Antibody substitutions against a Schumannella STAS domain-containing protein

The target is a STAS domain-containing protein from Schumannella: MPVSLLTAPVTSTAPLAVDLEVDGALDAAAVLRLRRDVVASQVDGPAIVLVDVTGVDRVTASGIAGLLELLRIARSAGGELRVVGESAGLATARAALQLTTVVAVYRGRAHALAGIA

The starting antibody Fv, numbered sequentially along each chain, is: VH: DVQLQESGPSLVKPSQTLSLTCSVTGDSIARNFWSWIRKFPGNRLEYMGFVSYNGDIYYNPSLKSRISITRDTSKNQYYLDLNSVTTEDTATYYCANGLGNYWGQGTLVTVSA VL: DIVLTQSPATLSVTPGNSVSLSCRASQSISSFLHWYQQKSHESPRLLIKYADYRVSGIPSRFSGSGSGTDFTLSINSVETEDFGMYFCQQVYSKPWTFGGGTKLEIK

Predicted structure:
């Protein structure tokens, strides 16, 4: 198949994906660093922020609350925030805080981007 | 160098529909969300609503379903219709992107008999 | 609706001096506050977003601070081009609302 026949028309394209990562502790300090990057990602319009937590080995309550704040920041600009990867610390905190009803966690980048227009 | 420009009538009679167009250059309206904001005499600003890149729409409840925001991506334009206007709808109307970093110059619409 | 109260309504300042403008929310809005400048016969210009993030191209004499309910826009060494209206806007909860404005004028 010629590549040109497979090219989607330029229409309502998905916002740009922005990949961020956290290693070690997902805590208040990590969230502060992420916040600057999330706000900066909105320069040209909505962004789909993907936060990779595969390297996280410890999660605090303030880290979880901070993720919820970052989600609201992304949504206030018409974007989205999704968490990618799994960590034992995060899985435990999610279950205890029932975070799955608020912030979705995805196995990988492709899964996190599925269904985004 | 995104630019927005409002166009439409400067005078509308009570009970009529106020219809404005925002023409956008330098960006595709299919990629952002696009707002209407108005400024009343006396410097009060009101966020009226938006249309988003995915077609989602928000209207300020204060407008009581009198408001309609639509878009035409082929013309790179989006529109405001405000039904059943009164003199209290006299304001300067702005189009803006949803982040608020690009605004049109504003257009004064007077509602008067 | 979340009410934003700006004070003072008018602030007279001699160029070169520093000023602080206040915006207070009727309930916590976390850091979800933007600051705009509007000069006569111009459209609003975004200065600060999310309480403290200065937008690219805005002079460093502008800075924002605060969280929760109390927010401040600071202008160090006011320049003649800074005179005009300043508005805060909350983007925490819809409908998104604006403050009533502070007029910065020459003393």
């Amino acid at each position: 198949m010629p590549v040109s026949l497979l090219t989607a028309p330029v229409t309502s394209t998905a916002p740009l994906a922005v990949d961020l990562e956290v290693d070690g502790a997902l805590d208040a300090a990590a969230v502060l660093r992420l916040r600057r990057d999330v706000v900066a990602s909105q320069v040209d319009g909505p962004a789909i922020v993907l936060v990779d937590v595969t390297g996280v080995d410890r999660v605090t309550a303030s880290g979880i609350a901070g993720l919820l704040e970052l989600l609201r920041i992304a949504r206030s600009a018409g974007g989205e925030l999704r968490v990618v990867g799994e960590s034992a610390g995060l899985a435990t905190a999610r279950a205890a805080l029932q975070l799955t009803t608020v912030v979705a966690v995805y196995r990988g980048r492709a899964h996190a981007l599925a269904g985004i227009a | 160098d995104v630019q927005l420009q409002e166009s439409g009538p400067s005078l509308v009679k009570p009970s009529q529909t106020l219809s404005l167009t925002c023409s956008v250059t330098g960006d595709s309206i299919a990629r952002n969300f696009w707002s209407w904001i108005r400024k009343f005499p006396g410097n009060r600003l009101e966020y009226m609503g938006f249309v988003s890149y995915n077609g989602d729409i928000y209207y300020n409840p204060s407008l009581k379903s009198r408001i309609s925001i639509t878009r035409d991506t082929s013309k790179n334009q989006y529109y405001l219709d405000l039904n059943s206007v009164t003199t209290e709808d006299t304001a300067t109307y702005y189009c803006a992107n949803g982040l608020g970093n690009y605004w049109g110059q504003g257009t004064l619409v007077t509602v008067s008999a | 609706d979340i009410v934003l109260t700006q004070s003072p309504a008018t602030l007279s300042v001699t160029p070169g001096n520093s000023v602080s403008l206040s915006c207070r929310a009727s309930q916590s809005i976390s850091s979800f506050l933007h600051w705009y400048q509007q000069k006569s016969h111009e459209s609003p210009r975004l200065l600060i977003k999310y309480a403290d993030y200065r937008v690219s191209g805005i002079p460093s004499r502008f800075s924002g601070s605060g969280s929760g309910t109390d927010f401040t826009l600071s202008i160090n060494s006011v320049e003649t081009e800074d005179f005009g209206m300043y508005f805060c806007q909350q983007v925490y909860s819809k409908p998104w609302t604006f403050g009533g404005g502070t007029k910065l004028e020459i003393k």

However plausible they seem, all structures and binding effects described here are computed predictions, not measurements.

The first design makes light-chain F32L + Y53F + V55A. Originally, F32 rests against target E69, R72 and I73, Y53 meets target R36, V39 and A40, and V55 has no lasting contact. The result scores above the start and becomes the working design. Leucine keeps target R72 and I73, the new phenylalanine meets target R35, R36 and V39, and light-chain S31 and Y50 gain hydrogen bonds to target E69 and Q42, respectively. The smaller leucine may let its loop settle closer.

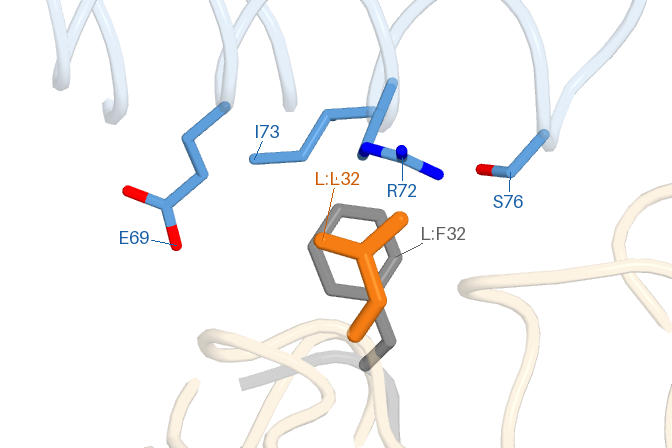
Light-chain F32L is shown by target E69, R72 and I73, with the old side chain gray, the new orange and the target blue. Here and below, any dashes link polar atoms that lie close in one sampled model; the text counts only contacts that most of the models share.

Heavy-chain A30T + N54R + light-chain S31T alters an alanine grazing target T13, an asparagine without steady contact, and a serine hydrogen-bonded to target R35 and E69. The predicted effect is roughly neutral, and the working design stands. Heavy-chain T30 sits against target T13 and light-chain T31 keeps both partners, but the arginine approaches target R82, where repulsion may offset any gain.

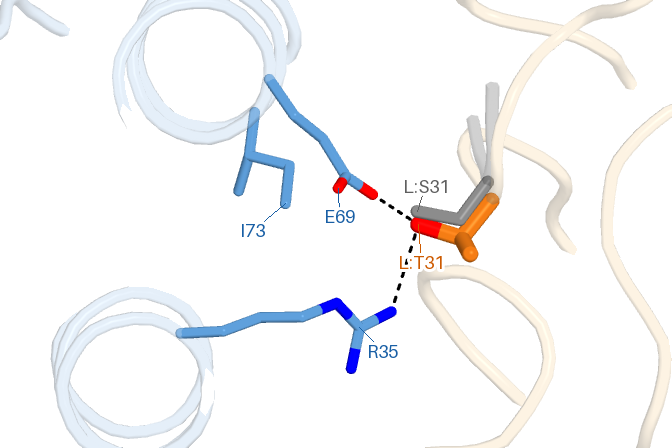
Light-chain S31T appears beside target R35 and E69.

In heavy-chain Y53F + light-chain Y50L, the first tyrosine starts against target P15 and P46. The second lies among target V39, Q42 and I73, hydrogen-bonding to Q42, S76 and the I73 backbone. This design scores far below the working design and cannot be placed reliably on the target. Leucine's lack of a ring and hydroxyl is a possible cause.

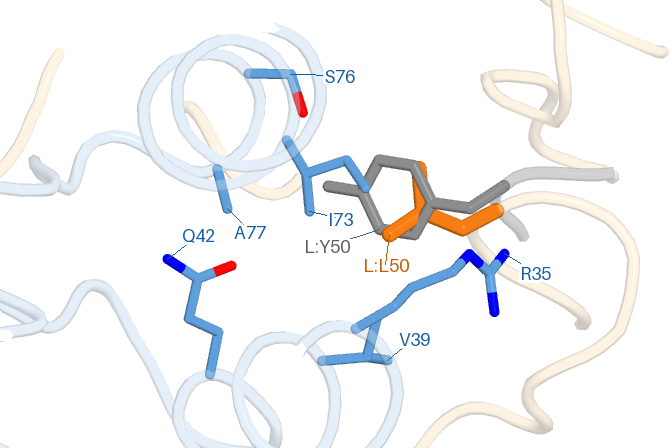
Light-chain Y50L is drawn among target V39, Q42, I73 and S76.

Light-chain L32F + F53Y restores two starting residues, replacing leucine at target R72 and I73 and phenylalanine at target R35, R36 and V39. The predicted effect is strongly negative. Light-chain F32 regains target E69 as its neighbours S30 and S31 lose contacts there, and the tyrosine meets target V39 and A40. The earlier gain therefore probably depends on one or both reverted positions, with light-chain V55A insufficient alone.

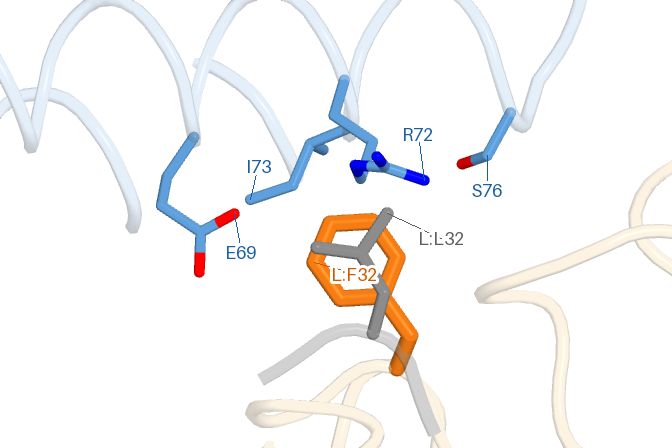
Light-chain L32F appears with target E69, R72 and I73.

Heavy-chain L99F + light-chain L32F + D52N replaces a leucine touching target Q42 and A77, another touching target R72 and I73, and an aspartate salt-bridged to target R35. It scores far below the working design. Heavy-chain F99 keeps the same partners, light-chain F32 spreads to target E69 and S76, and the salt bridge becomes a hydrogen bond. Crowding and lost charge pairing could both contribute.

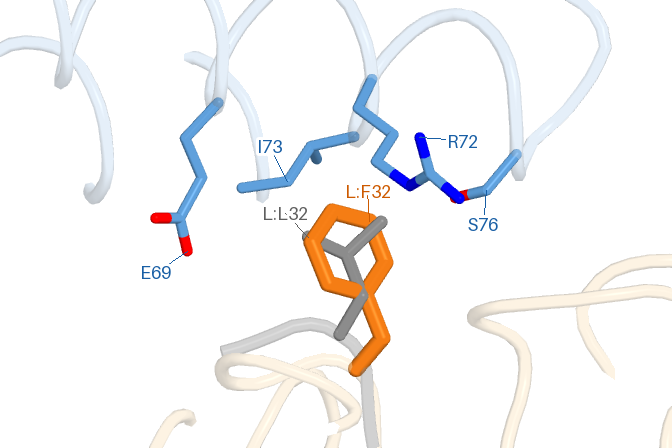
Target E69, R72, I73 and S76 accompany light-chain L32F.

Next comes heavy-chain R31Y + light-chain Y50W + Y92M. The arginine brushes target T13, D44 and P46, light-chain Y50 bonds to target Q42 and S76, and light-chain Y92 leans on target R72. The predicted effect is sharply negative, and no dependable complex emerges. Tryptophan may be too bulky for the tyrosine's site.

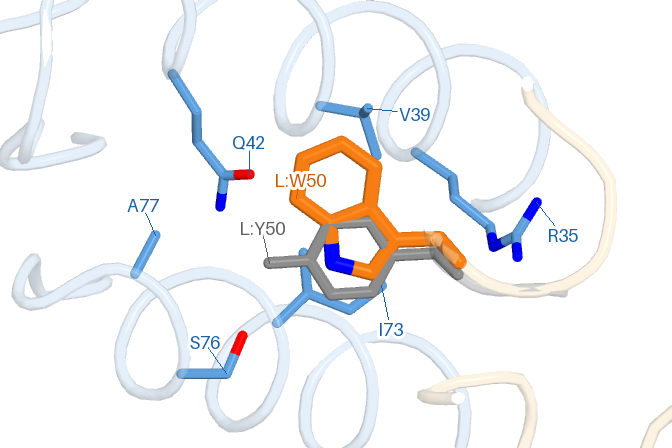
Light-chain Y50W is overlaid on the earlier design's pose near target V39, Q42, I73 and S76.

Light-chain D52E + V91P changes the aspartate paired with target R35 and a valine against target S76. The design scores about level with the working design and is not adopted. Glutamate preserves the salt bridge and proline still meets target S76, which probably explains the tolerance, although light-chain S30 loses its hydrogen bond to target E69.

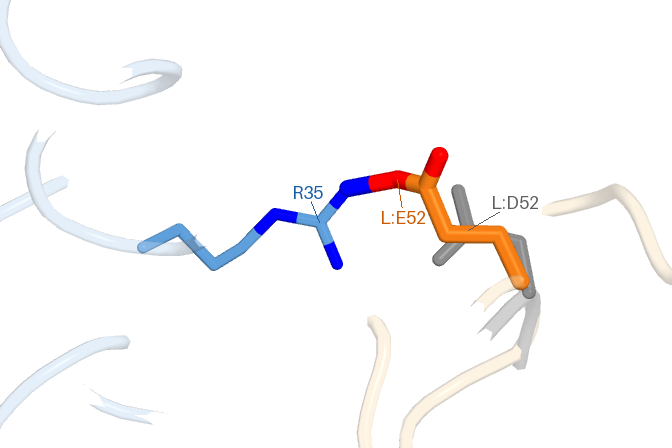
Light-chain D52E is shown with target R35.

Light-chain S31V + Y50L removes the serine bonded to target R35 and E69 and the tyrosine bonded to target Q42, I73 and S76. A large negative effect is predicted. The binding geometry is uncertain, perhaps because neither new side chain can form hydrogen bonds.

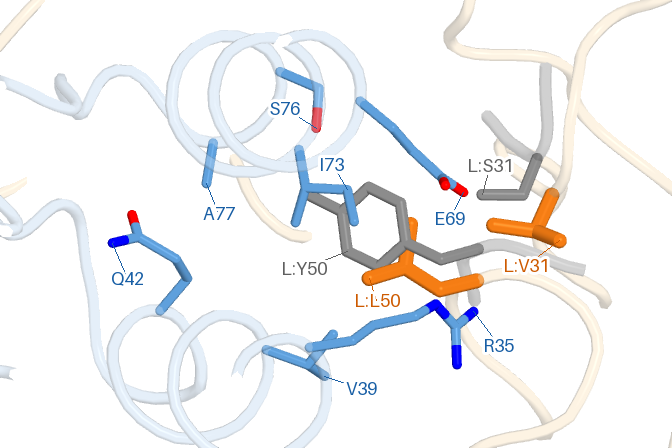
Light-chain S31V + Y50L appears among target R35, Q42, E69 and S76.

Light-chain S31G + L32S shortens the same serine and the leucine against target R72 and I73. The pair scores far below the working design. Glycine only skims target R35 and E69, and the new serine only skims target E69 and R72, suggesting that these residues are too small to hold the helical surface.

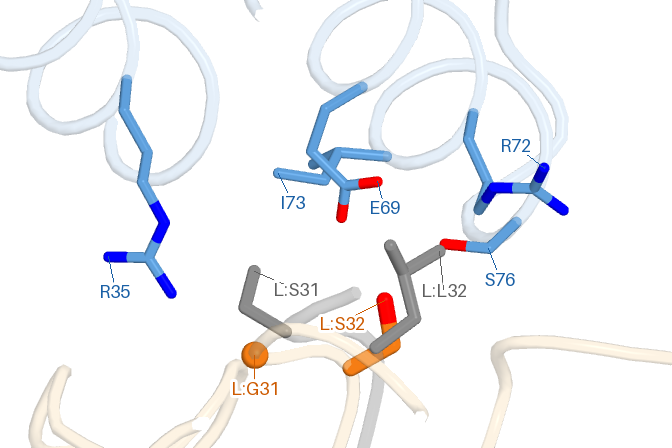
Light-chain S31G + L32S is drawn with target R35, E69, R72 and I73.

Light-chain S30Q + Y50S + V91N exchanges a serine bonded to target E69, the tyrosine lying on target V39, Q42 and I73, and the valine at target S76. The predicted effect is strongly negative. With no trustworthy placement to inspect, loss of the tyrosine is only a candidate explanation.

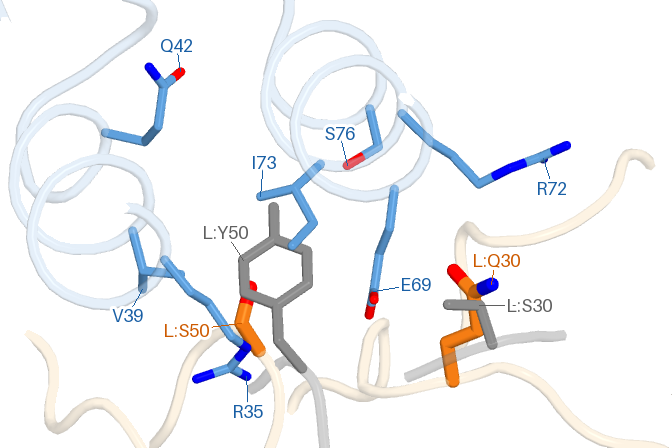
Light-chain S30Q + Y50S is shown near target V39, Q42, E69 and I73.

Heavy-chain Y53S + light-chain Y50S removes one ring from target P15 and P46 and another from target V39, Q42 and I73. This scores far below the working design, and the antibody's position is unresolved. Serine presumably covers too little surface at one or both sites.

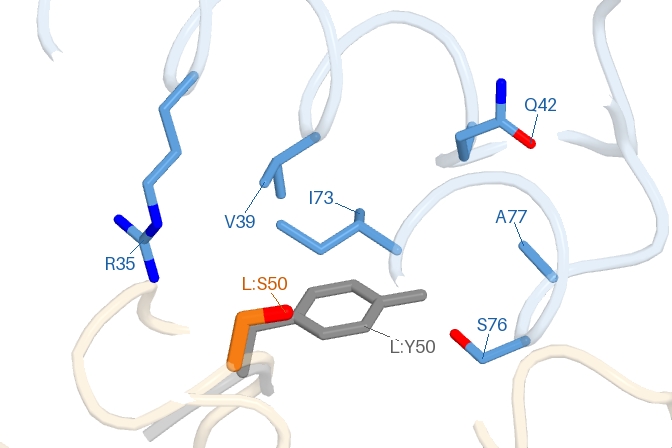
Target V39, Q42, I73 and S76 surround light-chain Y50S.

Heavy-chain L99V + light-chain Y50S combines the latter substitution with shortening the leucine at target Q42 and A77. The predicted effect is negative. Valine retains only target A77, while serine keeps target V39 and a backbone hydrogen bond to target R35 but loses target Q42, I73 and S76. Both side chains seem to lack the necessary reach.

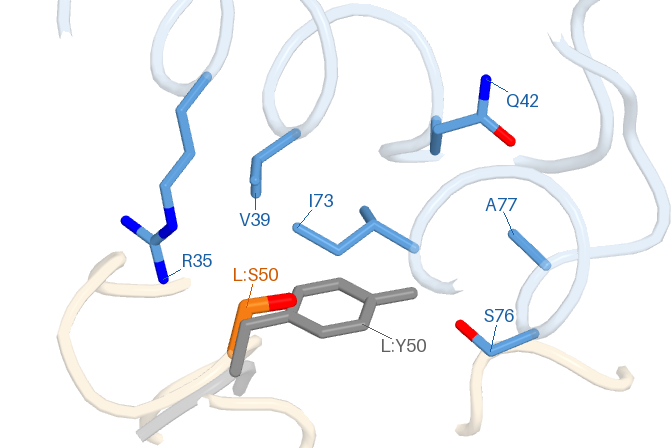
Light-chain Y50S appears by target R35, V39, Q42 and S76.

Heavy-chain R31W + light-chain Y92R replaces the arginine loosely touching target T13, D44 and P46 and the tyrosine on target R72. The design scores far below the working design. Tryptophan settles against target T13, G45 and P46, but the new arginine puts positive charge beside target R72, and light-chain Y50 loses target Q42. Repulsion may outweigh the added packing.

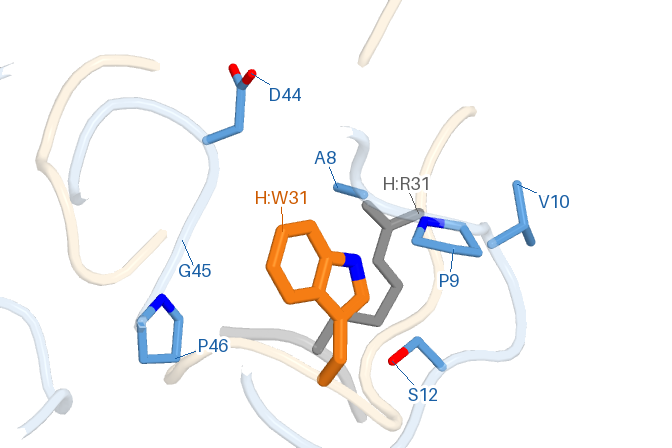
Heavy-chain R31W is drawn near target D44, G45 and P46.

Heavy-chain Y53F + light-chain Y92T alters the tyrosine at target P15 and P46 and the one at target R72. It scores below the working design. Phenylalanine keeps both prolines, whereas threonine makes no lasting contact, so the light-chain substitution is the likelier cause.

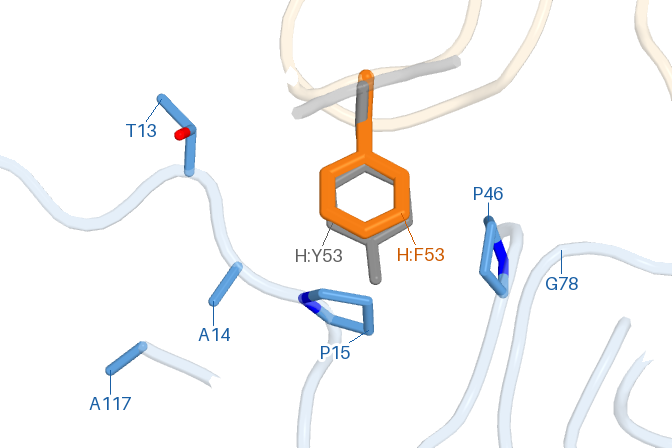
Heavy-chain Y53F is shown beside target P15 and P46.

Heavy-chain R31G + light-chain L32K + Y92D changes the arginine grazing target T13, D44 and P46, the leucine on target R72 and I73, and the tyrosine on target R72. The predicted effect is large and negative, with no reliable arrangement of the complex. Lysine may be repelled by target R72, whatever attraction aspartate offers.

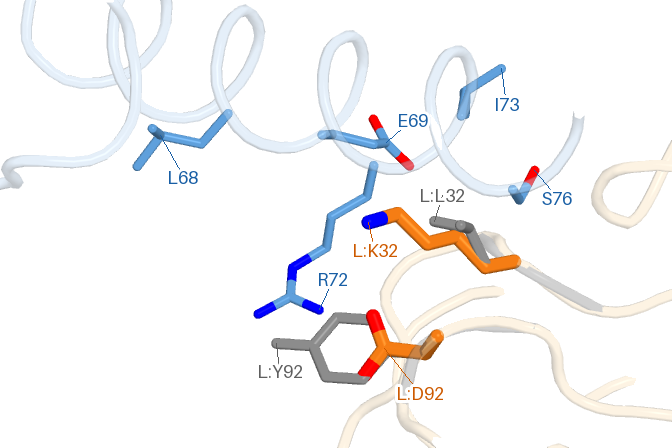
Light-chain L32K + Y92D is overlaid on the earlier design's pose by target E69, R72 and I73.

Heavy-chain L99T + light-chain Y50V + Y92T puts short, branched residues where leucine meets target Q42 and A77 and the tyrosines cover target V39, Q42, I73 and R72. The combination scores far below the working design. Its contacts cannot be assigned with confidence, but reduced packing is a reasonable inference.

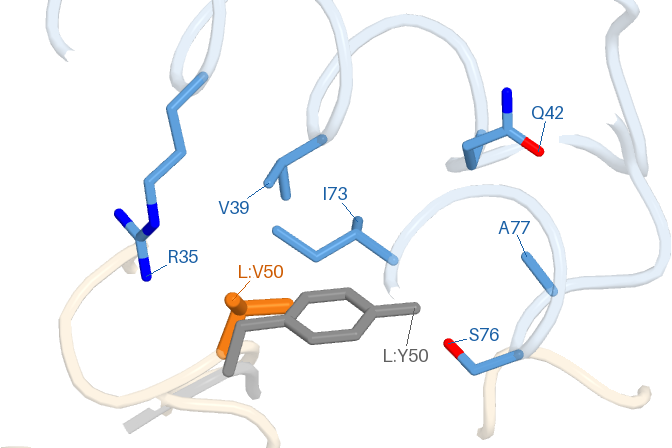
Light-chain Y50V appears among target V39, Q42, I73 and S76.

Heavy-chain F33Q + light-chain W96H replaces a phenylalanine against target S76, A77 and G78 and a tryptophan against target S76. The predicted effect is positive, and this becomes the working design. Glutamine keeps only target G78, and histidine scarcely reaches target S76. Elsewhere, heavy-chain R31 gains target A14 and heavy-chain N32 bonds to the backbone of target D44, although heavy-chain D27 nears that residue's like charge. The direct contacts do not explain the gain; reduced bulk may let neighbouring residues seat better.

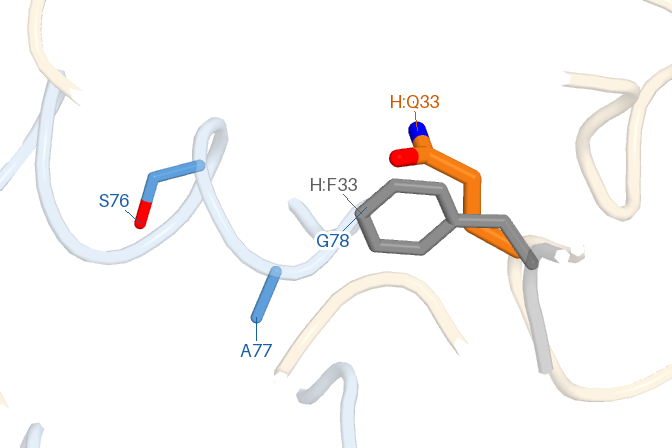
Heavy-chain F33Q is drawn with target S76, A77 and G78.

Heavy-chain Y53P + light-chain Y50Q removes a tyrosine now against target A14, P15 and I116, and the one bonded to target Q42, I73 and S76. This scores far below the new working design. The antibody shifts, with proline merely brushing target G78 and glutamine retaining only target V39, probably because one or both rings help fix its orientation.

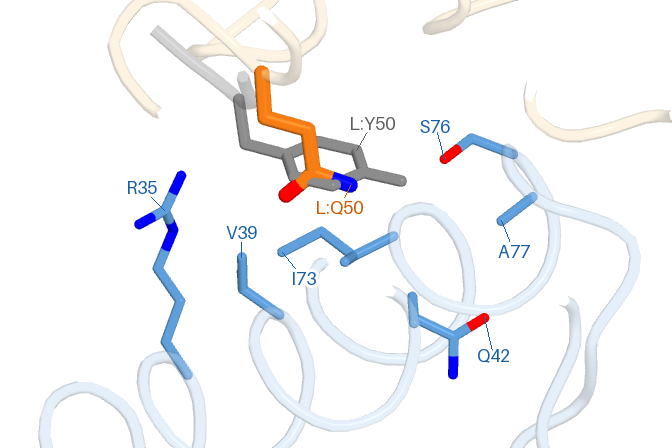
Light-chain Y50Q is shown near target V39, Q42, I73 and S76.

The best design overall carries heavy-chain F33Q + light-chain F32L + Y53F + V55A + W96H. It has a confidently predicted interface and scores far above the start: VH: DVQLQESGPSLVKPSQTLSLTCSVTGDSIARNQWSWIRKFPGNRLEYMGFVSYNGDIYYNPSLKSRISITRDTSKNQYYLDLNSVTTEDTATYYCANGLGNYWGQGTLVTVSA VL: DIVLTQSPATLSVTPGNSVSLSCRASQSISSLLHWYQQKSHESPRLLIKYADFRASGIPSRFSGSGSGTDFTLSINSVETEDFGMYFCQQVYSKPHTFGGGTKLEIK

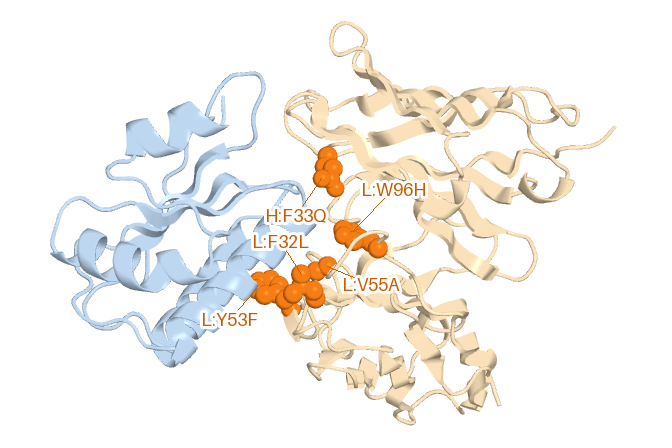
The whole final complex has the target pale blue, the antibody pale orange and side chains differing from the start as orange spheres.

Against this target, the predictions favor tyrosine at light-chain 50, where its ring fits among target V39, Q42 and I73 and it hydrogen-bonds to target Q42, S76 and the I73 backbone. Every design replacing it scores below the working design, though none changes it alone. They also favor small hydroxyl-bearing residues at light-chain 30 and 31 for target E69, leucine at light-chain 32 for target R72 and I73, an acid at light-chain 52 for target R35, phenylalanine at light-chain 53 by target V39, and tyrosine at light-chain 92 against target R72.

The favored pattern extends to an aromatic ring at heavy-chain 53 by target P15, leucine at heavy-chain 99 spanning target Q42 and A77, and, as a pair, smaller polar residues at heavy-chain 33 and light-chain 96. With the caution that substitutions are always tested in combination, the predictions disfavor positive charge near target R72, a neutral partner in place of the acid at target R35, a ring at light-chain 32, and cutting the contacting tyrosines down to short side chains.